# Tuning a minibinder against a Sphingobium Rap1a domain protein

A loop tryptophan is the most distinctive residue of the binding site on this target, a Rap1a immunity protein domain-containing protein from Sphingobium. The site also includes helical valines, several charged side chains and both ends of the chain.

Target sequence: MFETGATLLAKCRNKAPEYALACTAYVVGVVDGIRKDVFIGRARPVCWPDSMSAVEARRLTVAYLERWPDQRSAPASVLVSVALNERWPCQK

Starting 91-residue minibinder: SIYEDLLKFSEEAAEFFKERGEEKAEKKAEEAIEELKERKGESNRELANIAFEGLLLALIYVEDEEIKKEFRAKNSKFMKKMARKLEEEES

Structure prediction before any mutation:
């Protein structure tokens, strides 16, 4: 495990361009990893749209991390997944 | 073991929601329990991710804000405890 919610959020909040790139790259990597796991049958389908942009995935992730400080010790990859599934739940 | 701790807390979460009438959250916790049982034998990190994700999703469905706040606090303590145990195992 490389990032917690706390370490990811710190990168996403840092104004230096290399940290902005690191934040976005991490989020996109998690999204692609989840899509790969769905494709190969290791994960349940997601309901977020194929057209979801990197900017939107990052925005939702950061908003989630800021809203719930007490969850930031969890793996960042779990928190990215939860943030996106909160926005696009698969069923009511 | 880590598996037993993950399963026990997930079962306690389902019961917590059931006792308080949070049916949708209970169902999400039950799904996490079933997934843990189906994937027993996978790495402790993968099993912890299943439980953490499942119970955070269950919180999304909690309708009563006081119940949501109470469970979020319990879940945060649990996640911190399990993160510590996982770190110790991997070092």
């Amino acid at each position: 495990m490389f990032e917690t919610g706390a370490t990811l959020l710190a990168k996403c909040r840092n104004k230096a361009p290399e940290y902005a790139l690191a934040c976005t790259a991490y989020v996109v990597g998690v999204v692609d990893g989840i899509r790969k796991d769905v494709f190969i049958g290791r994960a349940r389908p997601v309901c977020w749209p194929d057209s979801m942009s990197a900017v939107e995935a990052r925005r939702l992730t950061v908003a989630y991390l800021e809203r719930w400080p007490d969850q930031r010790s969890a793996p960042a990859s779990v928190l990215v997944s939860v943030a996106l599934n909160e926005r696009w739940p698969c069923q009511k | 073991s880590i598996y037993e701790d993950l399963l026990k807390f997930s079962e306690e979460a389902a019961e917590f929601f059931k006792e308080r009438g949070e049916e949708k959250a209970e169902k999400k916790a039950e799904e996490a329990i079933e997934e843990l049982k189906e994937r027993k034998g996978e790495s402790n990190r993968e099993l912890a991710n299943i439980a953490f994700e499942g119970l955070l999703l269950a919180l999304i469905y909690v309708e009563d804000e006081e119940i949501k706040k109470e469970f979020r606090a319990k879940n945060s303590k649990f996640m911190k405890k399990m993160a510590r145990k996982l770190e110790e195992e991997e070092s």

All structures and outcomes are computed rather than measured, so every binding call is a prediction from a modelled interface.

Initially, binder helix 3 lies across target Val78 and Val82, helix 4 follows the target from Trp68 to Ala74, and helix 2 approaches target Arg42 and Arg44. Each round applies script-chosen mutations to the working design, the best binder so far. Residues belong to the binder unless identified as the target's.

## Round 1

Lys80 to Leu replaces a side chain resting on target Ser73, and Ala83 to Met replaces one with no steady contact. Following these mutations, the complex shows greatly improved predicted binding, and the variant becomes the working design.

Met83 lies against target Met1 and Pro75, while Leu80 only grazes target Ser73. The longer methionine plausibly covers a nonpolar patch beyond alanine's reach, although neither mutation is tested alone.

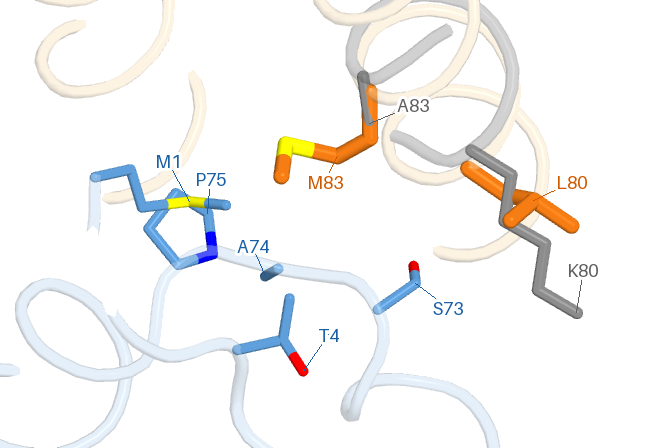
Ala83 to Met and Lys80 to Leu near target Met1, Ser73 and Pro75, with old side chains gray, new ones orange and target residues blue. In every panel, a dashed line is a polar contact in that particular model; the discussion ignores those that don't recur across predictions.

## Round 2

Glu35 to Gln alters a residue that skims target Arg44, and Arg45 to Glu reverses a charge against target Met1. The pair is predicted to make no real difference to binding and is not kept.

Gln35 remains marginal, while Glu45 keeps the contact with target Met1 and hydrogen-bonds to its backbone. This edge appears to accept either charge.

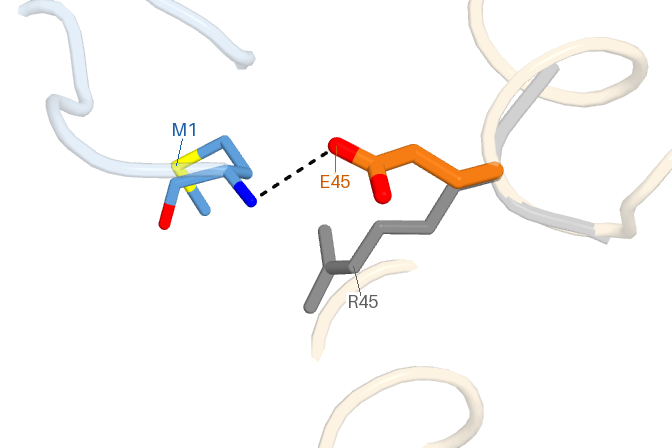
Arg45 to Glu beside target Met1.

## Round 3

Glu53 to Arg changes the hydrogen-bond partner of target Ser81, and Leu56 to Tyr changes a residue seated against target Gln71 and Val82. Predicted binding after these mutations is far worse than that of the working design, which stands.

The variant cannot be placed reliably on the target, so its contacts are unknown. Larger side chains may crowd the middle of the interface, and the charge reversal may also matter.

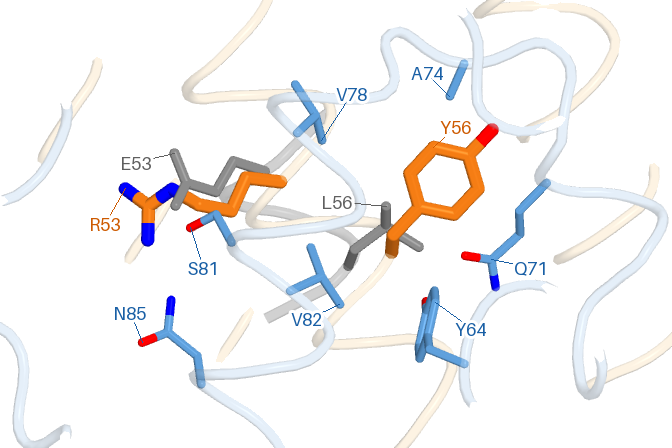
Leu56 to Tyr and Glu53 to Arg with target Gln71, Ser81 and Val82.

## Round 4

Tyr61 to Asn shortens a residue hydrogen-bonded to the backbone of target Gln91, and Arg72 to Phe replaces one lying on target Trp68. In the modelled complex, this is a strongly affinity-reducing change, and it is dropped.

No dependable binding arrangement emerges. Asparagine may be too short to reach the target's tail, or phenylalanine may fit poorly beside the tryptophan, but neither explanation can be checked.

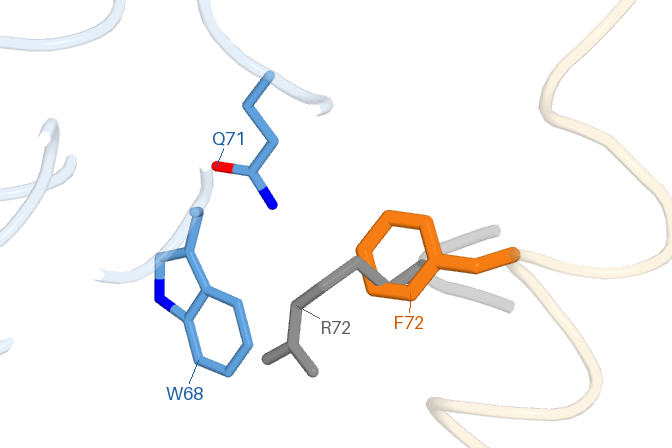
Arg72 to Phe near target Trp68 and Gln71, with the variant laid onto the earlier design's pose.

## Round 5

Arg72 to Ser trims the side chain on target Trp68, while Met83 to Arg charges the position covering target Met1 and Pro75. The variant is predicted to bind much like the working design, which is retained.

Ser72 hydrogen-bonds to target Asp70 and Gln71, and Arg83 to the backbone of target Ser73. Leu59 now meets target Trp68 and Gln71. These gains may offset the lost packing.

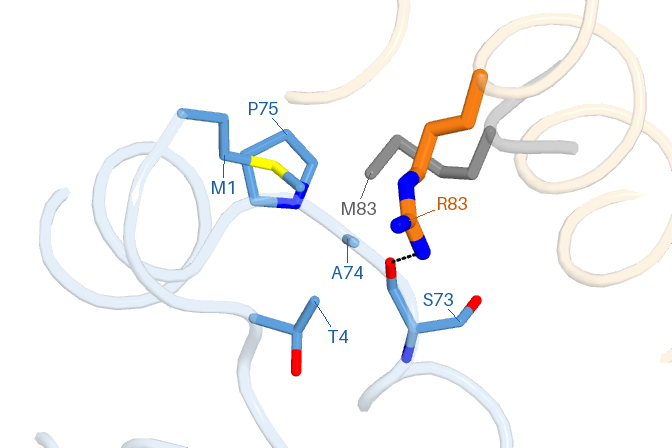
Met83 to Arg near target Met1, Ser73 and Pro75.

## Round 6

This round examines Lys24 to Tyr, at a position with no stable contact, and Met83 to Trp, over target Met1 and Pro75. The predicted call is sharply reduced binding, so neither is kept.

Tyr24 reaches target Lys92, and Trp83 touches target Met1 and Thr4 but leaves Pro75. A rigid indole may fit this patch less well than flexible methionine, though Tyr24 could share responsibility.

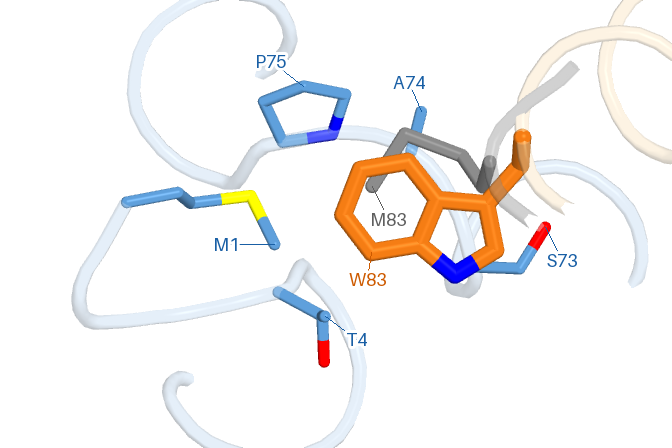
Met83 to Trp near target Met1, Thr4 and Pro75.

## Round 7

Phe52 to Leu removes a ring lying on target Pro75, and Glu53 to Asp shortens the acid bonded to target Ser81. Following these mutations, the complex shows severely impaired predicted binding, and the working design stays.

The binder's position becomes too uncertain to assign contacts. Both substitutions preserve general chemical character, which suggests that reach or shape matters at one or both positions.

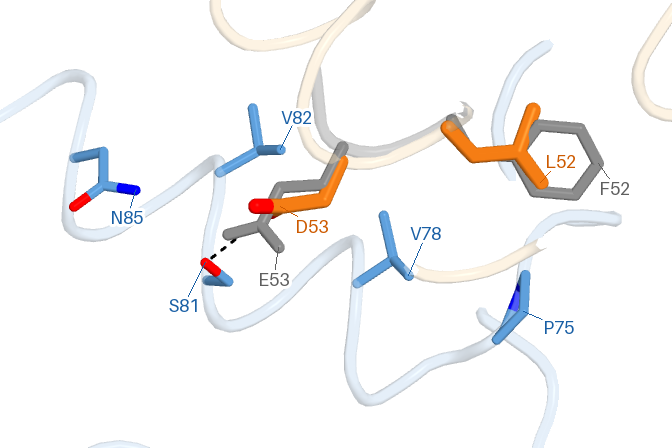
Glu53 to Asp and Phe52 to Leu with target Pro75, Val78 and Ser81.

## Round 8

Tyr61 to Arg replaces the residue bonded to the backbone of target Gln91, and Leu80 to Lys restores the starting residue where leucine brushes target Ser73. The pair is predicted to improve binding, and both enter the working design.

Arg61 hydrogen-bonds to the backbones of target Gln91 and Lys92, while Lys80 makes only glancing contact. Arg72 gains a salt bridge with target Asp70 as Ser76 loosens its hold there. A long, positive side chain may suit the end of the target chain, but its effect is not isolated.

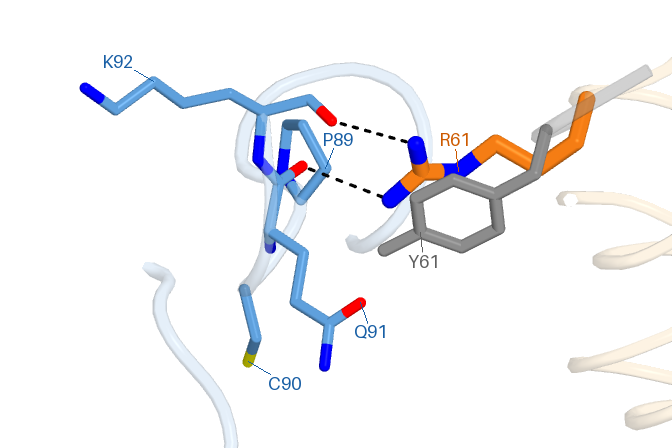
Tyr61 to Arg beside target Pro89, Gln91 and Lys92.

## Round 9

Lys28 to Tyr changes a residue without a lasting contact, and Ile60 to Leu reshapes one touching target Glu86. Computed binding after these mutations is better than that of the working design, and both are carried forward.

Leu60 nestles among target Tyr64, Trp68, Val82 and Glu86. Tyr28 rests on target Gln91, which also gains packing from Lys27 and a hydrogen bond from Glu31. The benefit may come from helix 2 engaging the target's tail; leucine's wider contacts do not by themselves establish a contribution.

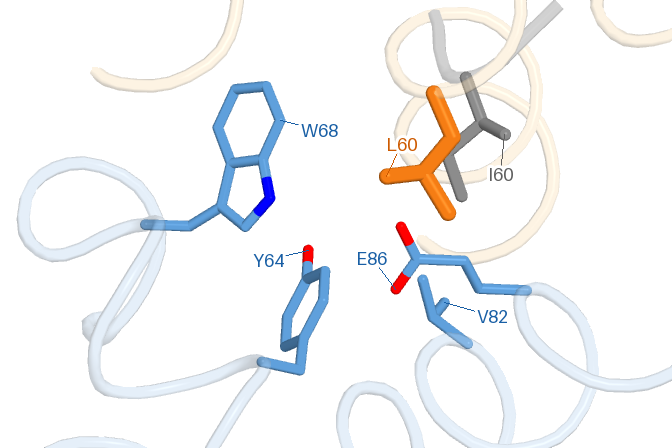
Ile60 to Leu among target Tyr64, Trp68, Val82 and Glu86.

## Round 10

Leu56 to Met alters the contact with target Gln71 and Val82, and Arg61 to Lys alters the donor to the backbones of target Gln91 and Lys92. For the complex, this is predicted to be an affinity-neutral change, and it is not adopted.

Met56 keeps leucine's partners and adds target Leu79. Lys61 loses the hydrogen bonds and only skirts the target's tail. Either the extra packing compensates or positive charge is enough at position 61.

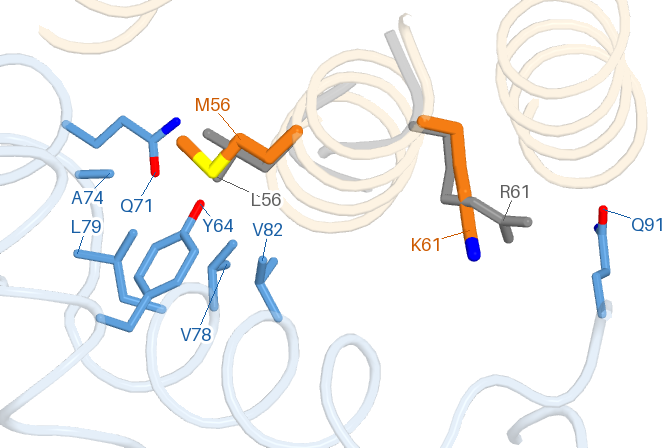
Leu56 to Met and Arg61 to Lys with target Gln71, Leu79, Val82 and Gln91.

## Round 11

Arg72 to Lys changes a residue engaging target Trp68, Asp70 and Gln71, and Ser76 to Thr changes one bonded to the backbone of target Asp70. The variant is expected to be essentially no different in binding from the working design, which remains.

Lys72 still lies on target Trp68 and forms a salt bridge with target Asp70, while Thr76 bonds to target Gln71. Lysine's hydrocarbon stem and charged tip apparently reproduce arginine's main roles.

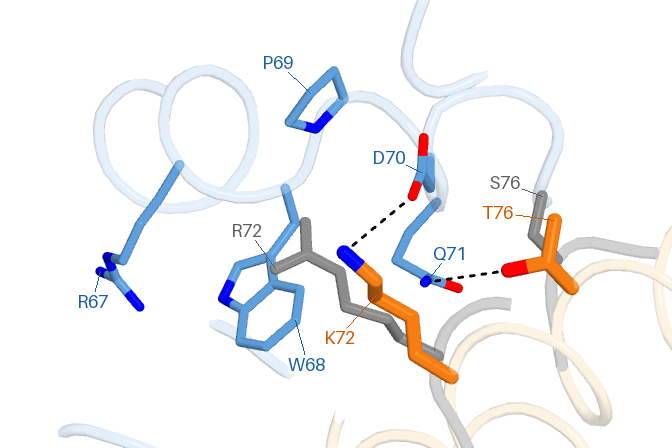
Arg72 to Lys and Ser76 to Thr beside target Trp68, Asp70 and Gln71.

## Round 12

Here Leu56 to Met, against target Gln71 and Val82, accompanies Leu60 to Gly, which deletes the side chain among target Tyr64, Trp68, Val82 and Glu86. The prediction is little effect on binding, and the working design is unchanged.

Gly60 holds no contact, Met56 again reaches target Leu79, and Glu38 forms a salt bridge with target Arg44. Leu60 may contribute less than its contacts suggest, or these gains may mask its loss.

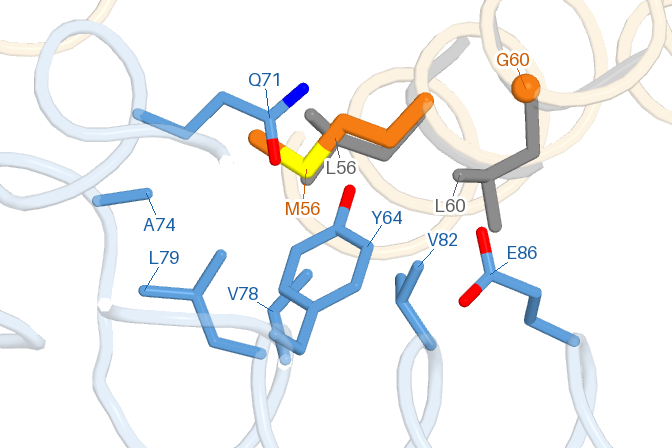
Leu56 to Met and Leu60 to Gly with target Tyr64, Leu79, Val82 and Glu86.

## Round 13

Arg61 to Tyr reverts the residue bonded to target Gln91 and Lys92, and Met83 to Leu shortens the one spanning target Met1 and Pro75. Following these mutations, the complex shows greatly impaired binding in the prediction, and both are discarded.

Tyr61 makes only faint contacts, and Leu83 keeps target Pro75 but loses target Met1, as does Arg45. A looser hold on both ends of the target chain could explain the size of the drop.

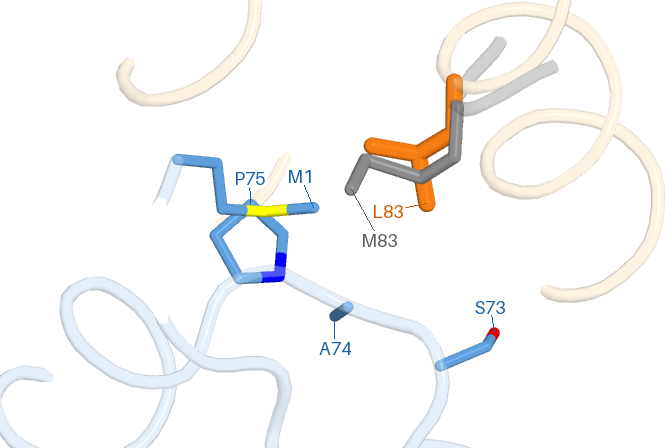
Met83 to Leu near target Met1 and Pro75.

## Round 14

Glu46 to Met replaces a salt-bridge partner of target Arg42, and Ser76 to Val removes the hydroxyl bonded to the backbone of target Asp70. The mutations are expected to leave binding about the same and are not retained.

Met46 scarcely reaches target Arg42, and Val76 still leans on target Asp70. The lost polar contacts may be worth little near solvent, or a new salt bridge from Glu38 to target Arg44 may replace them.

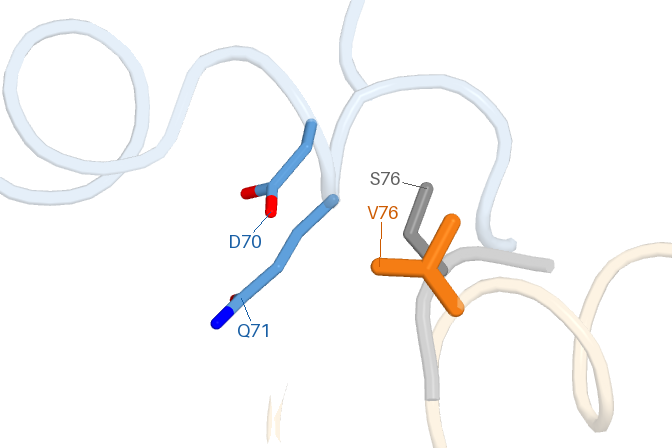
Ser76 to Val beside target Asp70 and Gln71.

## Round 15

Arg39 to Tyr removes a positive charge close to target Arg42, and Ser76 to Arg enlarges the residue bonded to target Asp70. Modelled binding afterwards is far worse than that of the working design, so the variant is set aside.

Tyr39 finds no steady partner, and Arg76 touches target Asp70 without forming a salt bridge. Bulky arginine might disturb helix 4, but similar nearby contact losses occur in neutral rounds, so the contacts leave this result unexplained.

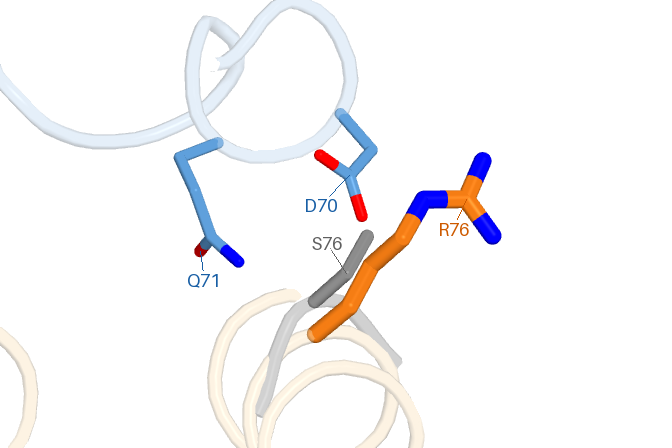
Ser76 to Arg beside target Asp70 and Gln71.

## Round 16

Leu60 to Ile reverts the residue among target Tyr64, Trp68, Val82 and Glu86, and Ser76 to Leu replaces the hydroxyl at target Asp70. In the computed complex, this is an affinity-neutral change, and the working design holds.

Ile60 touches only target Tyr64 and Glu86, while Leu76 sits against target Asp70. Both positions seem tolerant of these side chains, which hints that Tyr28 matters to the gain in round 9.

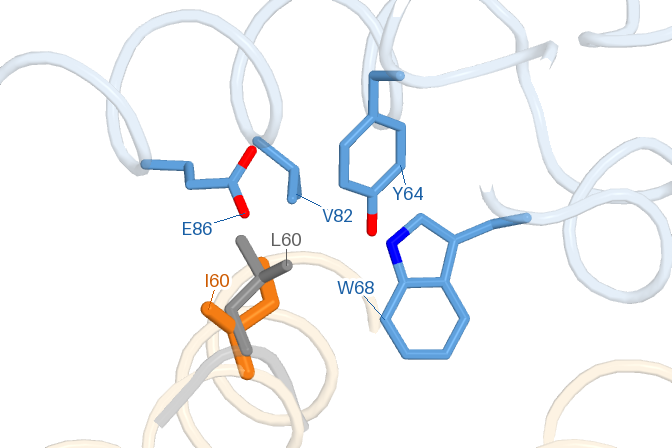
Leu60 to Ile among target Tyr64, Trp68, Val82 and Glu86.

## Round 17

Leu60 to Gln makes the residue beside target Tyr64 and Trp68 polar, and Met83 to Ala cuts back the one on target Met1 and Pro75. The variant is predicted to be a weaker binder than the working design and is not kept.

Gln60 hydrogen-bonds to target Tyr64 and still meets target Trp68, whereas Ala83 loses contact. Since glycine is tolerated at position 60 in round 12, the uncovered patch opposite position 83 is the likelier cause.

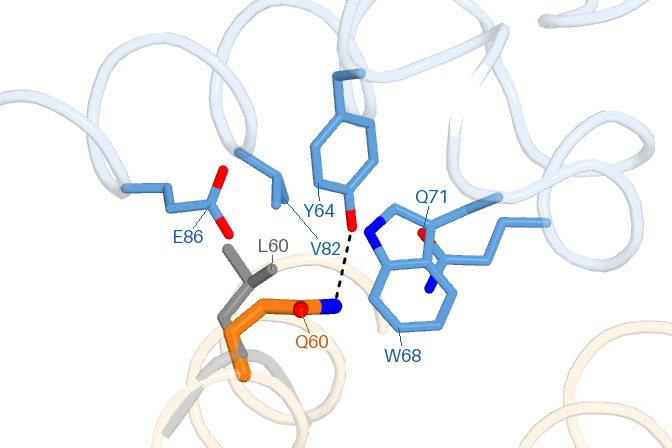
Leu60 to Gln near target Tyr64, Trp68 and Gln71.

## Round 18

This round pairs Glu53 to Ile, at the hydrogen bond to target Ser81, with Leu59 to Tyr, against target Trp68 and Gln71. The predicted call is reduced binding, and neither mutation is adopted.

Ile53 lies against target Val78, Ser81 and Val82 without the hydrogen bond. Tyr59 keeps only target Trp68, which Lys68 and Arg72 no longer touch. Nonpolar packing may substitute poorly for glutamate's bond, or tyrosine may displace its neighbours.

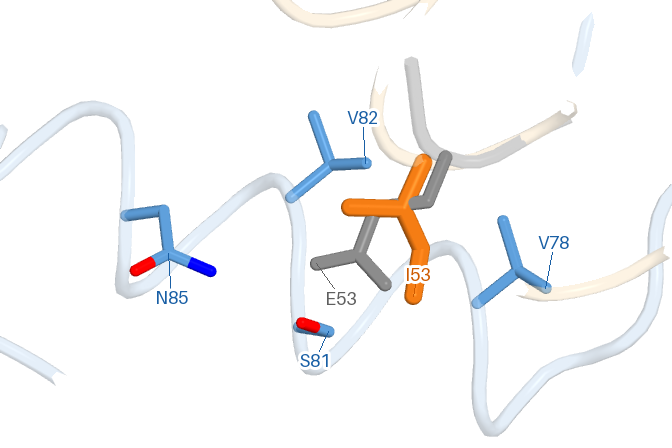
Glu53 to Ile near target Val78, Ser81 and Val82.

## The resulting design

The best design overall comes from round 9 and is predicted to bind far better than the start. It carries Lys28 to Tyr, Ile60 to Leu, Tyr61 to Arg and Ala83 to Met.

Final sequence: SIYEDLLKFSEEAAEFFKERGEEKAEKYAEEAIEELKERKGESNRELANIAFEGLLLALLRVEDEEIKKEFRAKNSKFMKKMMRKLEEEES

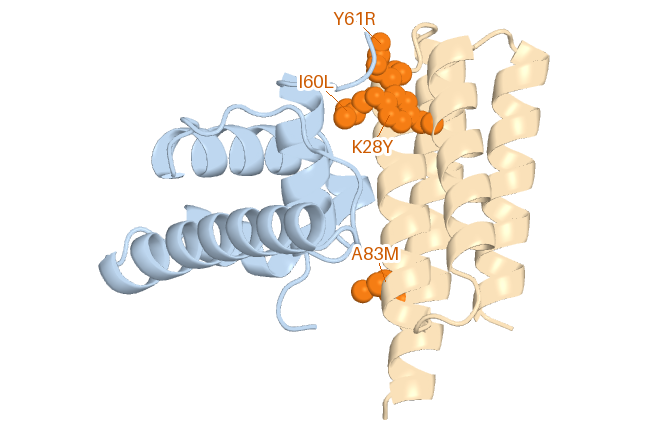
The whole final complex, with the target pale blue, the binder pale orange and side chains that differ from the start as orange spheres.

## What this target wants

The predictions favor a closely fitted central helix with contacts reaching both ends of the target chain. Because mutations come in pairs, individual preferences remain inferences.

At the centre, they favor Phe52 on target Pro75, Glu53 bonded to target Ser81, and leucine or methionine at position 56 against target Gln71 and Val82. Every variant that replaces Glu53 has weaker predicted binding.

At position 83, flexible methionine spans target Met1 and Pro75. A variant with arginine bonded to the nearby target backbone holds level, while those with alanine, leucine or tryptophan fare worse. At the target's tail, the predictions favor a long, positive residue at position 61, together with Tyr28 against target Gln91.

Positions 60, 72 and 76 allow more freedom. Neutral variants include isoleucine or glycine at 60, lysine or serine at 72, and threonine, valine or leucine at 76. The predictions argue against the tested combinations containing aromatic rings at 56, 59, 72 or 83, leucine at 52, asparagine at 61, or arginine at 76 with tyrosine at 39.